Our starting design is a helical minibinder of 83 residues, which lays its second and third helices against a thiol-disulfide isomerase from Paenibacillus beijingensis. Every structure and binding effect we will discuss is computed, not measured.

Here is the target: MIKISDIQTFREKIGTEKPTVVVFKTEWCPDCRFIEPFIPELTELYKERFSFFQIDRDELPDLSEEYQIMGIPSFIVFKSGEEKSRYVNKLKKTRAEIEAFLDEASAICSKEAH

And here is the starting binder: MRRRNRRELRRLERRFRRIYREALRDLRRDGGTREDLYAFLDELHDRQMAIIDEHPQLRDELAALNQDQYRDLHREWERLRRR

This is the structural model for those sequences.
């Protein structure tokens, strides 16, 4: 998963017509380390529906504050620069819960096509 | 009810601080590698999540404190590596 390290790149990557998932996380957070083993497979399974990027919450604290990231890992889905869905609670997220979120977000983005 | 929740929150914040101080002590004594940090963070996580699960009405407040204490422990580990 490609890491975004600056605000300008973030603004460009969320502006695409293809929906984009941005994952706010850190390397050291236990809940973030829990999801790392299955993230590559999720990225591959959903590659037709989403582009995936990650942001280190502590490297871009102003961005994390702007989007009110209260806990990590957090997932926000964008399309054409607009936030469409978020999964930002402060607790451990299972693979099944993340997949359910992505499926719902995909449906939301498809209904808003055109 | 809100007054009862505020008193309970203060009590649980003290428990979280005690758990954090124990993790901090262990980090200062035994922490040297990134793997050591992760083990201390995992232990902090497990102990504090058990408390959060017992108090769902205070989940957001306790989770925020938990996340702050991860950051604080990580910062202390970074400080110690510079020595």
């Amino acid at each position: 998963m490609i890491k975004i390290s600056d605000i300008q790149t973030f603004r460009e990557k969320i502006g695409t017509e293809k929906p984009t998932v941005v994952v706010f996380k850190t390397e050291w957070c236990p809940d973030c380390r829990f999801i790392e083993p299955f993230i590559p497979e999720l990225t591959e399974l959903y590659k037709e529906r989403f582009s995936f990027f990650q942001i280190d919450r502590d490297e871009l604290p102003d961005l994390s504050e702007e989007y009110q990231i209260m806990g990590i890992p957090s997932f926000i889905v964008f399309k054409s620069g607009e936030e469409k869905s978020r999964y930002v609670n402060k607790l451990k997220k299972t693979r099944a819960e993340i997949e359910a979120f992505l499926d719902e977000a995909s449906a939301i983005c498809s209904k808003e096509a055109h | 009810m809100r007054r009862r929740n505020r008193r309970e929150l203060r009590r649980l914040e003290r428990r979280f601080r005690r758990i954090y101080r124990e993790a901090l002590r262990d980090l200062r004594r035994d922490g040297g590698t990134r793997e050591d940090l992760y083990a201390f963070l995992d232990e902090l996580h497990d102990r504090q999540m058990a408390i959060i699960d017992e108090h769902p009405q205070l989940r957001d407040e306790l989770a925020a404190l938990n996340q702050d204490q991860y950051r604080d422990l990580h910062r202390e580990w970074e400080r110690l590596r510079r020595r």

The binder's Tyr38, Leu41, His45, Tyr70 and His74 gather around the target's Trp28 and Pro30, while its Asp42 forms a salt bridge with the target's Arg33. Nearby, binder residues Arg59, Ala63 and Ala64 meet a target loop at Lys90 and Leu91. All swaps are made in the binder, each time on the running best.

## Variant 1: A63D

We begin with A63D in helix 3, where alanine rests against the target's Lys90. The variant is predicted to bind about as strongly as the start. Aspartate touches the target's Leu91 and hydrogen-bonds to its backbone, but the binder's Arg59 loses that leucine. Gains and losses may cancel, and we keep the starting design.

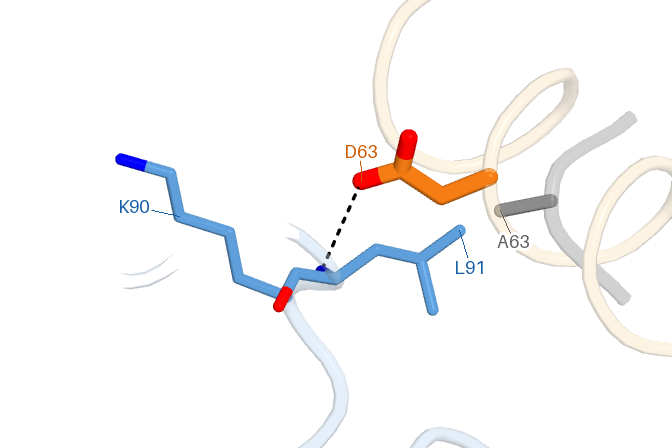
A63D beside the target's Lys90 and Leu91, with the old side chain gray, the new one orange and target residues blue. Only one of the repeated predictions is pictured each time, with dashes for its possible hydrogen bonds; the text goes by what most predictions agree on, which may be fewer bonds.

## Variant 2: L41R, D42R, R59F, H74L

Here L41R, D42R, R59F and H74L come together. The old side chains meet the target at Trp28 and Pro30 (Leu41), Arg33 (Asp42), Leu91 (Arg59) and Trp28 (His74). The bottom line is much poorer predicted binding, with no reliable placement of the binder. Arginine facing the target's Arg33 could turn attraction into repulsion, though we cannot separate that from the other swaps.

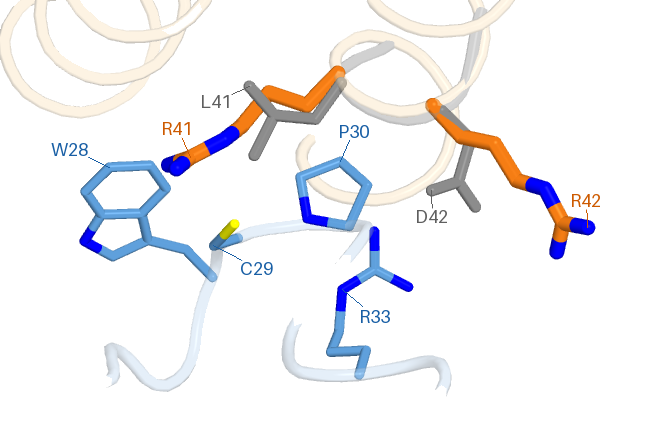
L41R and D42R, laid onto the earlier pose, near the target's Trp28, Pro30 and Arg33.

## Variant 3: H74F

Now take H74F alone, replacing a helix 3 histidine that leans on the target's Trp28. The modelled complex is tighter than with the running best. Phenylalanine keeps that contact, and the binder's Gln67 gains one with the target's Lys90. A less polar ring plausibly suits the broad face of tryptophan better. We carry H74F forward.

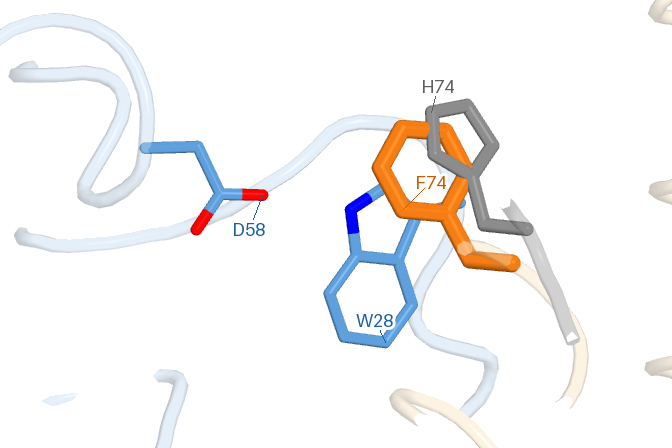
H74F with the target's Trp28 and Asp58.

## Variant 4: R21E, Q69F, Y70N

Of the residues changed by R21E, Q69F and Y70N, only Tyr70 steadily touches the target, at Trp28 and Pro30. This variant is expected to bind about as strongly as the running best, which stays. Asparagine reaches the same partners, suggesting that a ring is dispensable here, and the other new residues stay off the interface. The binder's Gln67 loses its hydrogen bond to the target's Asp31, while Arg59 regains the target's Leu91.

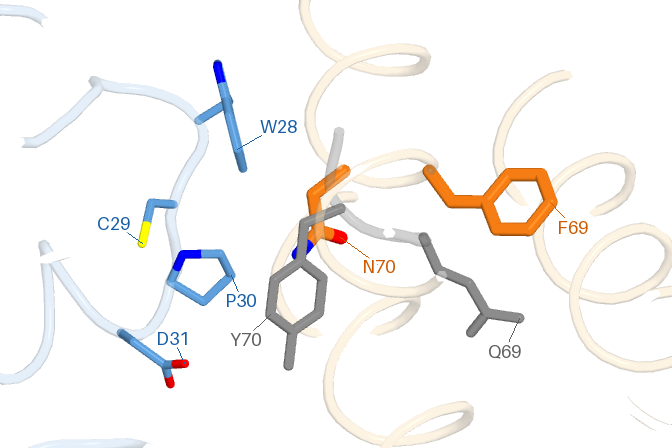
Y70N and Q69F near the target's Trp28, Pro30 and Asp31.

## Variant 5: D42E, R59L, Y70F, F74L

Consider D42E, R59L, Y70F and F74L. Asp42 pairs with the target's Arg33, Arg59 grazes its Leu91 and Lys92, and Tyr70 and Phe74 flank its Trp28. The prediction comes down to far poorer binding, and no dependable pose emerges. Losing the ring at binder position 74 is one suspect, but the swaps are not tested separately.

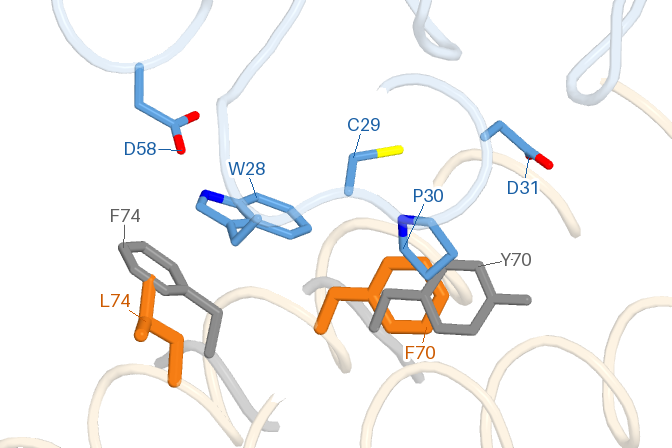
Y70F and F74L around the target's Trp28 and Pro30.

## Variant 6: Y38K, A63G, F74Y

Next come Y38K, A63G and F74Y. Tyr38 hydrogen-bonds to the target's Glu27 and touches its Trp28 and Arg33. Ala63 brushes the target's Lys90 and Leu91, and Phe74 lies against its Trp28. The complex is predicted to be much tighter than with the running best.

Lys38 forms a salt bridge with the target's Glu27, Tyr74 keeps a ring on the tryptophan, and the binder's Asp68 now touches the target's Lys90. The charge pair may help, and glycine may let helix 3 settle closer, but the credit belongs to the set. We keep all three.

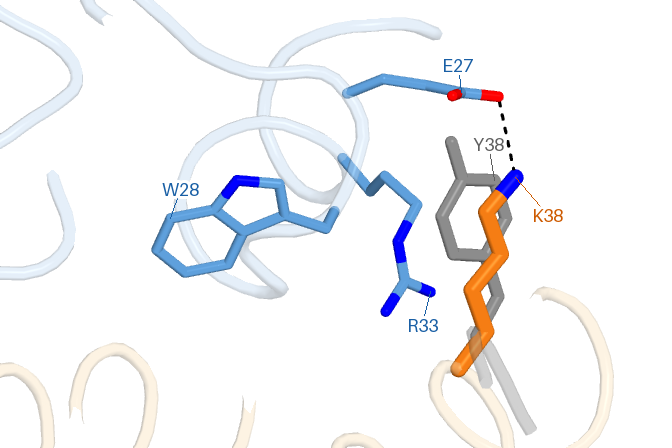
Y38K among the target's Glu27, Trp28 and Arg33.

## Variant 7: Y70W

Y70W enlarges a ring that now sits against the target's Cys29 and Pro30. The variant is predicted to bind far less strongly. Tryptophan extends to the target's Trp28 and Asp31, yet the binder's Leu41 loses the target's Pro30, and its Gln67 loses the target's Ile72. The bulk probably dislodges its neighbours, so touching more of the target need not mean fitting better.

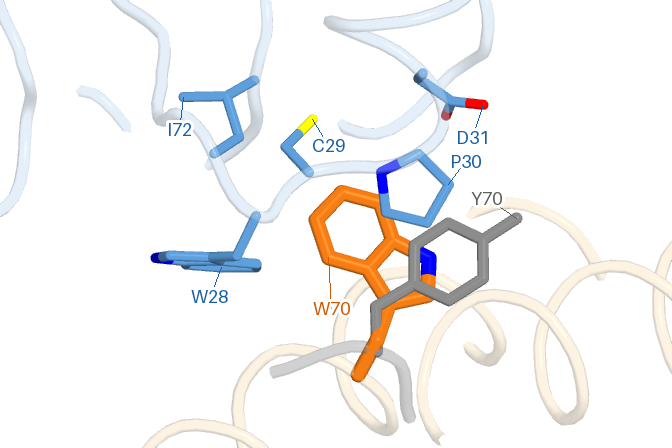
Y70W against the target's Trp28, Cys29, Pro30 and Asp31.

## Variant 8: H45V, Q67Y, Y74W

Now we try H45V, Q67Y and Y74W. His45 touches the target's Pro30 and Tyr74 its Trp28, while Gln67 hydrogen-bonds to the target's Asp31 and the backbone of its Ile72 and Lys90. In short, predicted binding is much poorer, and the binder's position becomes uncertain. Tyrosine is unlikely to reproduce glutamine's hydrogen bonds, although either companion swap could also contribute.

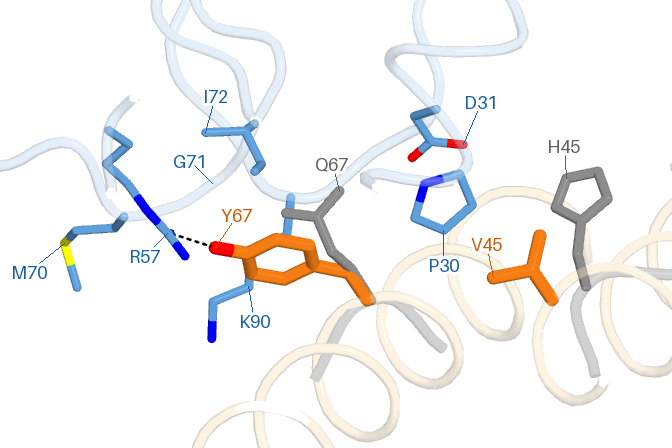
Q67Y and H45V near the target's Pro30, Asp31, Ile72 and Lys90.

## Variant 9: L41F

L41F changes the helix 2 leucine that spans the target's Trp28 and Pro30. The computed complex is far looser than with the running best. Phenylalanine keeps only the tryptophan, and the binder's Arg34 and Lys38 lose their salt bridges to the target's Glu27. A rigid ring seems to fit this spot badly enough to shift the helix.

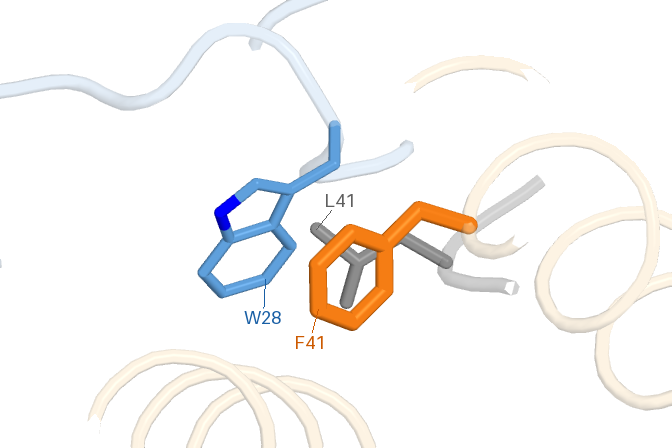
L41F beside the target's Trp28, with the old binder laid onto the new pose.

## Variant 10: L41I, G63L, D68E

We return to that leucine with L41I, joined by G63L and D68E. Gly63 skims the target's Lys90 and Leu91, and Asp68 forms a salt bridge with that lysine. This variant is expected to bind much less strongly, and it has no trustworthy docked position. Altered branching at position 41 or added bulk at 63 might disturb the fit, but we have no contacts to decide by.

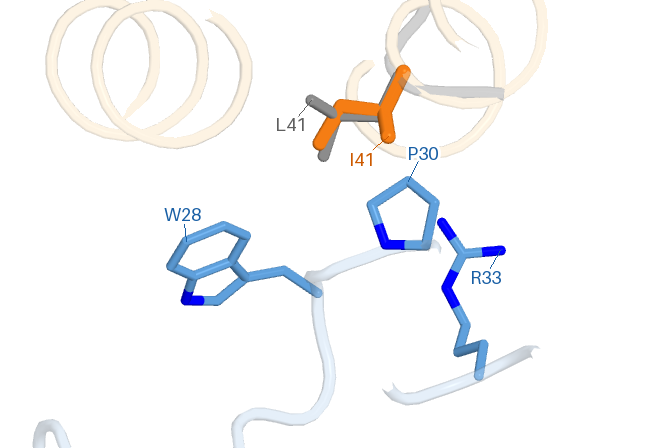
L41I, laid onto the earlier pose, near the target's Trp28, Pro30 and Arg33.

## Variant 11: K38L, M49Y, Y70T, Y74F

Take K38L, M49Y, Y70T and Y74F. Lys38 pairs with the target's Glu27, and Met49 just reaches its Lys92. Tyr70 covers the target's Cys29 and Pro30, and Tyr74 its Trp28. The bottom line is improved predicted binding.

Leu38 gives up the salt bridge and lies against the target's Trp28 and Arg33. Tyr49 rests on the target's Lys92 and hydrogen-bonds to its backbone, while Thr70 and Phe74 keep the proline and tryptophan contacts. The binder's His45 also gains a hydrogen bond to the target's Asp31. Together these plausibly outweigh the lost charge pair, and all four swaps enter the running best.

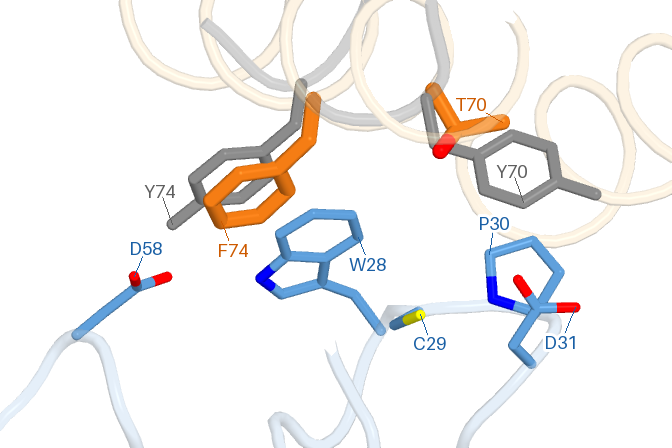
Y70T and Y74F beside the target's Trp28, Cys29 and Pro30.

## Variant 12: R34E, G63V, A64T

With R34E, G63V and A64T, we change residues that brush the target's Glu27 and Trp28 (Arg34) or lie by its Lys90 (Gly63 and Ala64). The complex is predicted to be much looser, with no settled arrangement. Branched side chains may crowd the target's loop, and the new glutamate may repel its Glu27. Neither idea is tested alone.

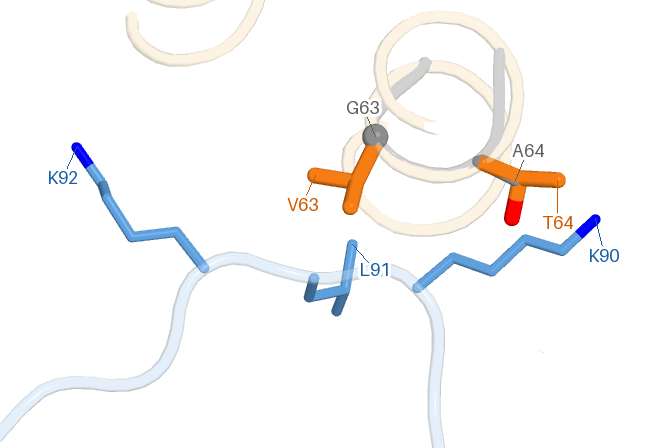
G63V and A64T, laid onto the earlier pose, by the target's Lys90, Leu91 and Lys92.

## Variant 13: L41W, H45Y, A64Q, T70M

Here we have L41W, H45Y, A64Q and T70M. Leu41, His45 and Thr70 surround the target's Pro30, and Ala64 meets its Lys90. The variant is computed to bind far less strongly, and it cannot be placed with confidence. Every swap adds bulk, so crowding is a reasonable guess.

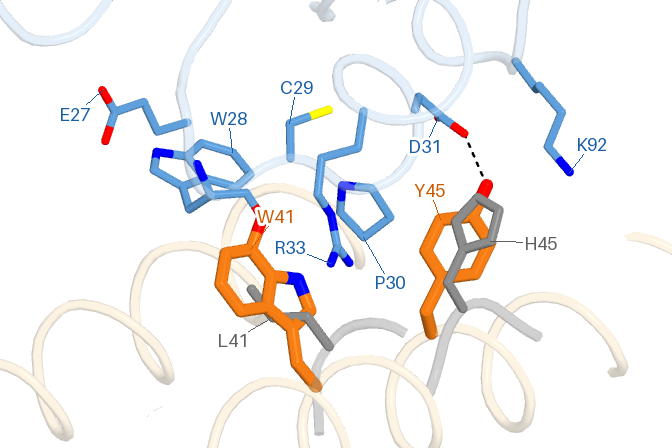
H45Y and L41W near the target's Trp28, Pro30 and Asp31.

## Variant 14: L38F, Y49R, D68G

L38F, Y49R and D68G alter contacts with the target's Trp28 and Arg33, its Lys92, and its Lys90, respectively. The upshot is much poorer predicted binding. Phe38 additionally reaches the target's Glu27, but Arg49 lacks tyrosine's backbone hydrogen bond and Gly68 cannot form a salt bridge. The binder's Arg59 also loses its hydrogen bond to the backbone of the target's Lys92. A weakened hold on this loop may explain the drop.

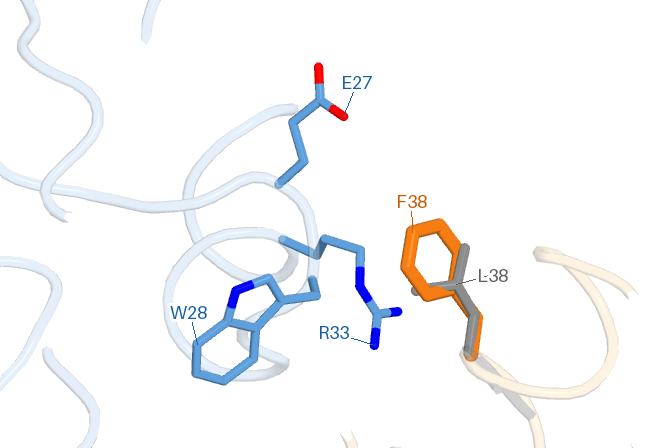
L38F among the target's Glu27, Trp28 and Arg33.

## Variant 15: Y49F, D60E, T70E

Now consider Y49F, D60E and T70E. Tyr49 hydrogen-bonds to the backbone of the target's Lys92, Asp60 grazes its Leu91, and Thr70 touches its Pro30. The modelled complex is far looser than with the running best. Without the hydroxyl, Phe49 hardly reaches the lysine, and the binder's Arg59 loses its hydrogen bond there too. Glu70 keeps the proline contact but brings negative charge near the target's Asp31. Either change could be costly.

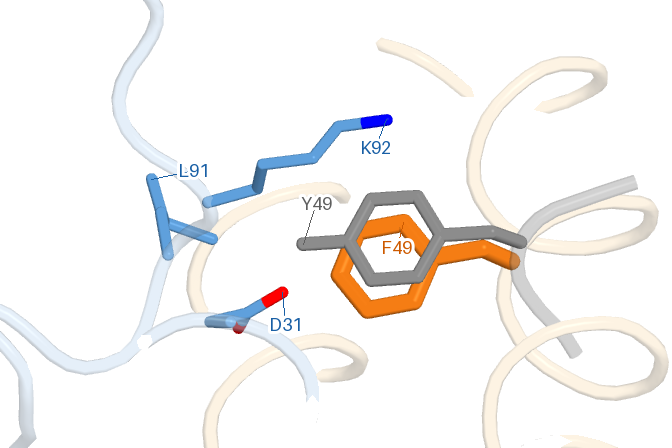
Y49F near the target's Asp31, Leu91 and Lys92.

## Variant 16: Q67N

Q67N shortens the glutamine that hydrogen-bonds to the target's Asp31 and the backbone of its Ile72 and Lys90. The variant is predicted to bind less strongly. Asparagine still touches the lysine but makes none of those hydrogen bonds. The amide is the same, so the likely problem is reach.

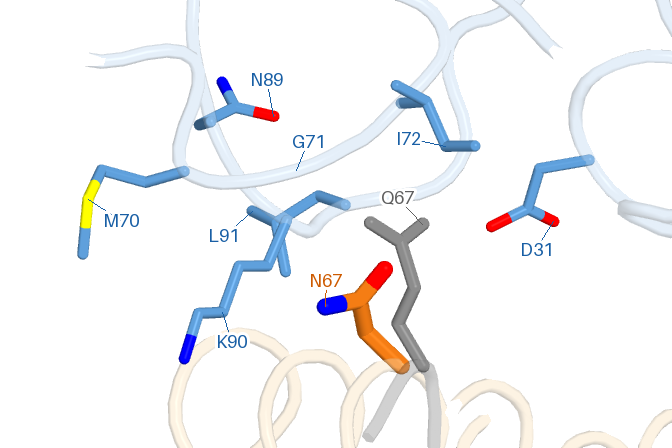
Q67N among the target's Asp31, Gly71, Ile72 and Lys90.

## What this target wants

The best design overall is variant 11, which differs from the start by Y38L, M49Y, A63G, Y70T and H74F. It is predicted to bind much more strongly than the start, with a confidently modelled interface.

Here is its sequence: MRRRNRRELRRLERRFRRIYREALRDLRRDGGTREDLLAFLDELHDRQYAIIDEHPQLRDELGALNQDQTRDLFREWERLRRR

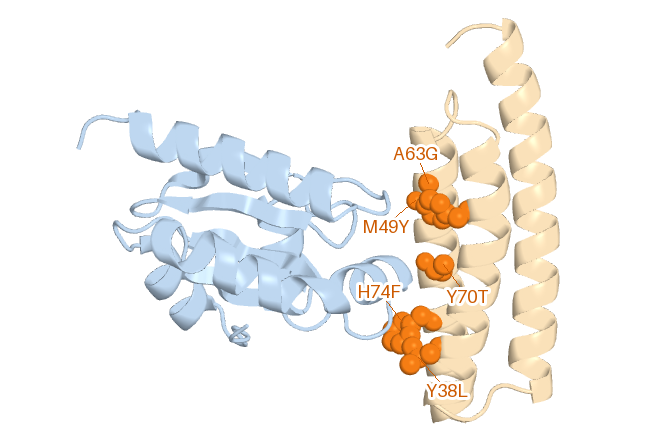
The final complex, with the target pale blue, the binder pale orange and side chains that differ from the start as orange spheres.

The predictions favor a close, uncrowded fit around the target's Trp28 and Pro30. On the binder, that means leucine at 41, phenylalanine or tyrosine at 74, and room for something as small as threonine at 70. Position 38 accommodates either leucine against the tryptophan or lysine paired with the target's Glu27.

Around that core, they favor polar groups with suitable reach. The binder's Gln67 links the target's Asp31 to nearby backbone, and its His45 bonds to the same aspartate. Its Tyr49 and Arg59 hold the backbone of the target's Lys92, while its Asp42 and Asp68 pair with the target's Arg33 and Lys90.

The clearest things to avoid, each tested alone, are phenylalanine at binder position 41, tryptophan at 70 and asparagine at 67. More tentatively, since the evidence comes from combined swaps, the predictions favor keeping the hydroxyl at 49, a ring at 74, and branched side chains away from 63 and 64.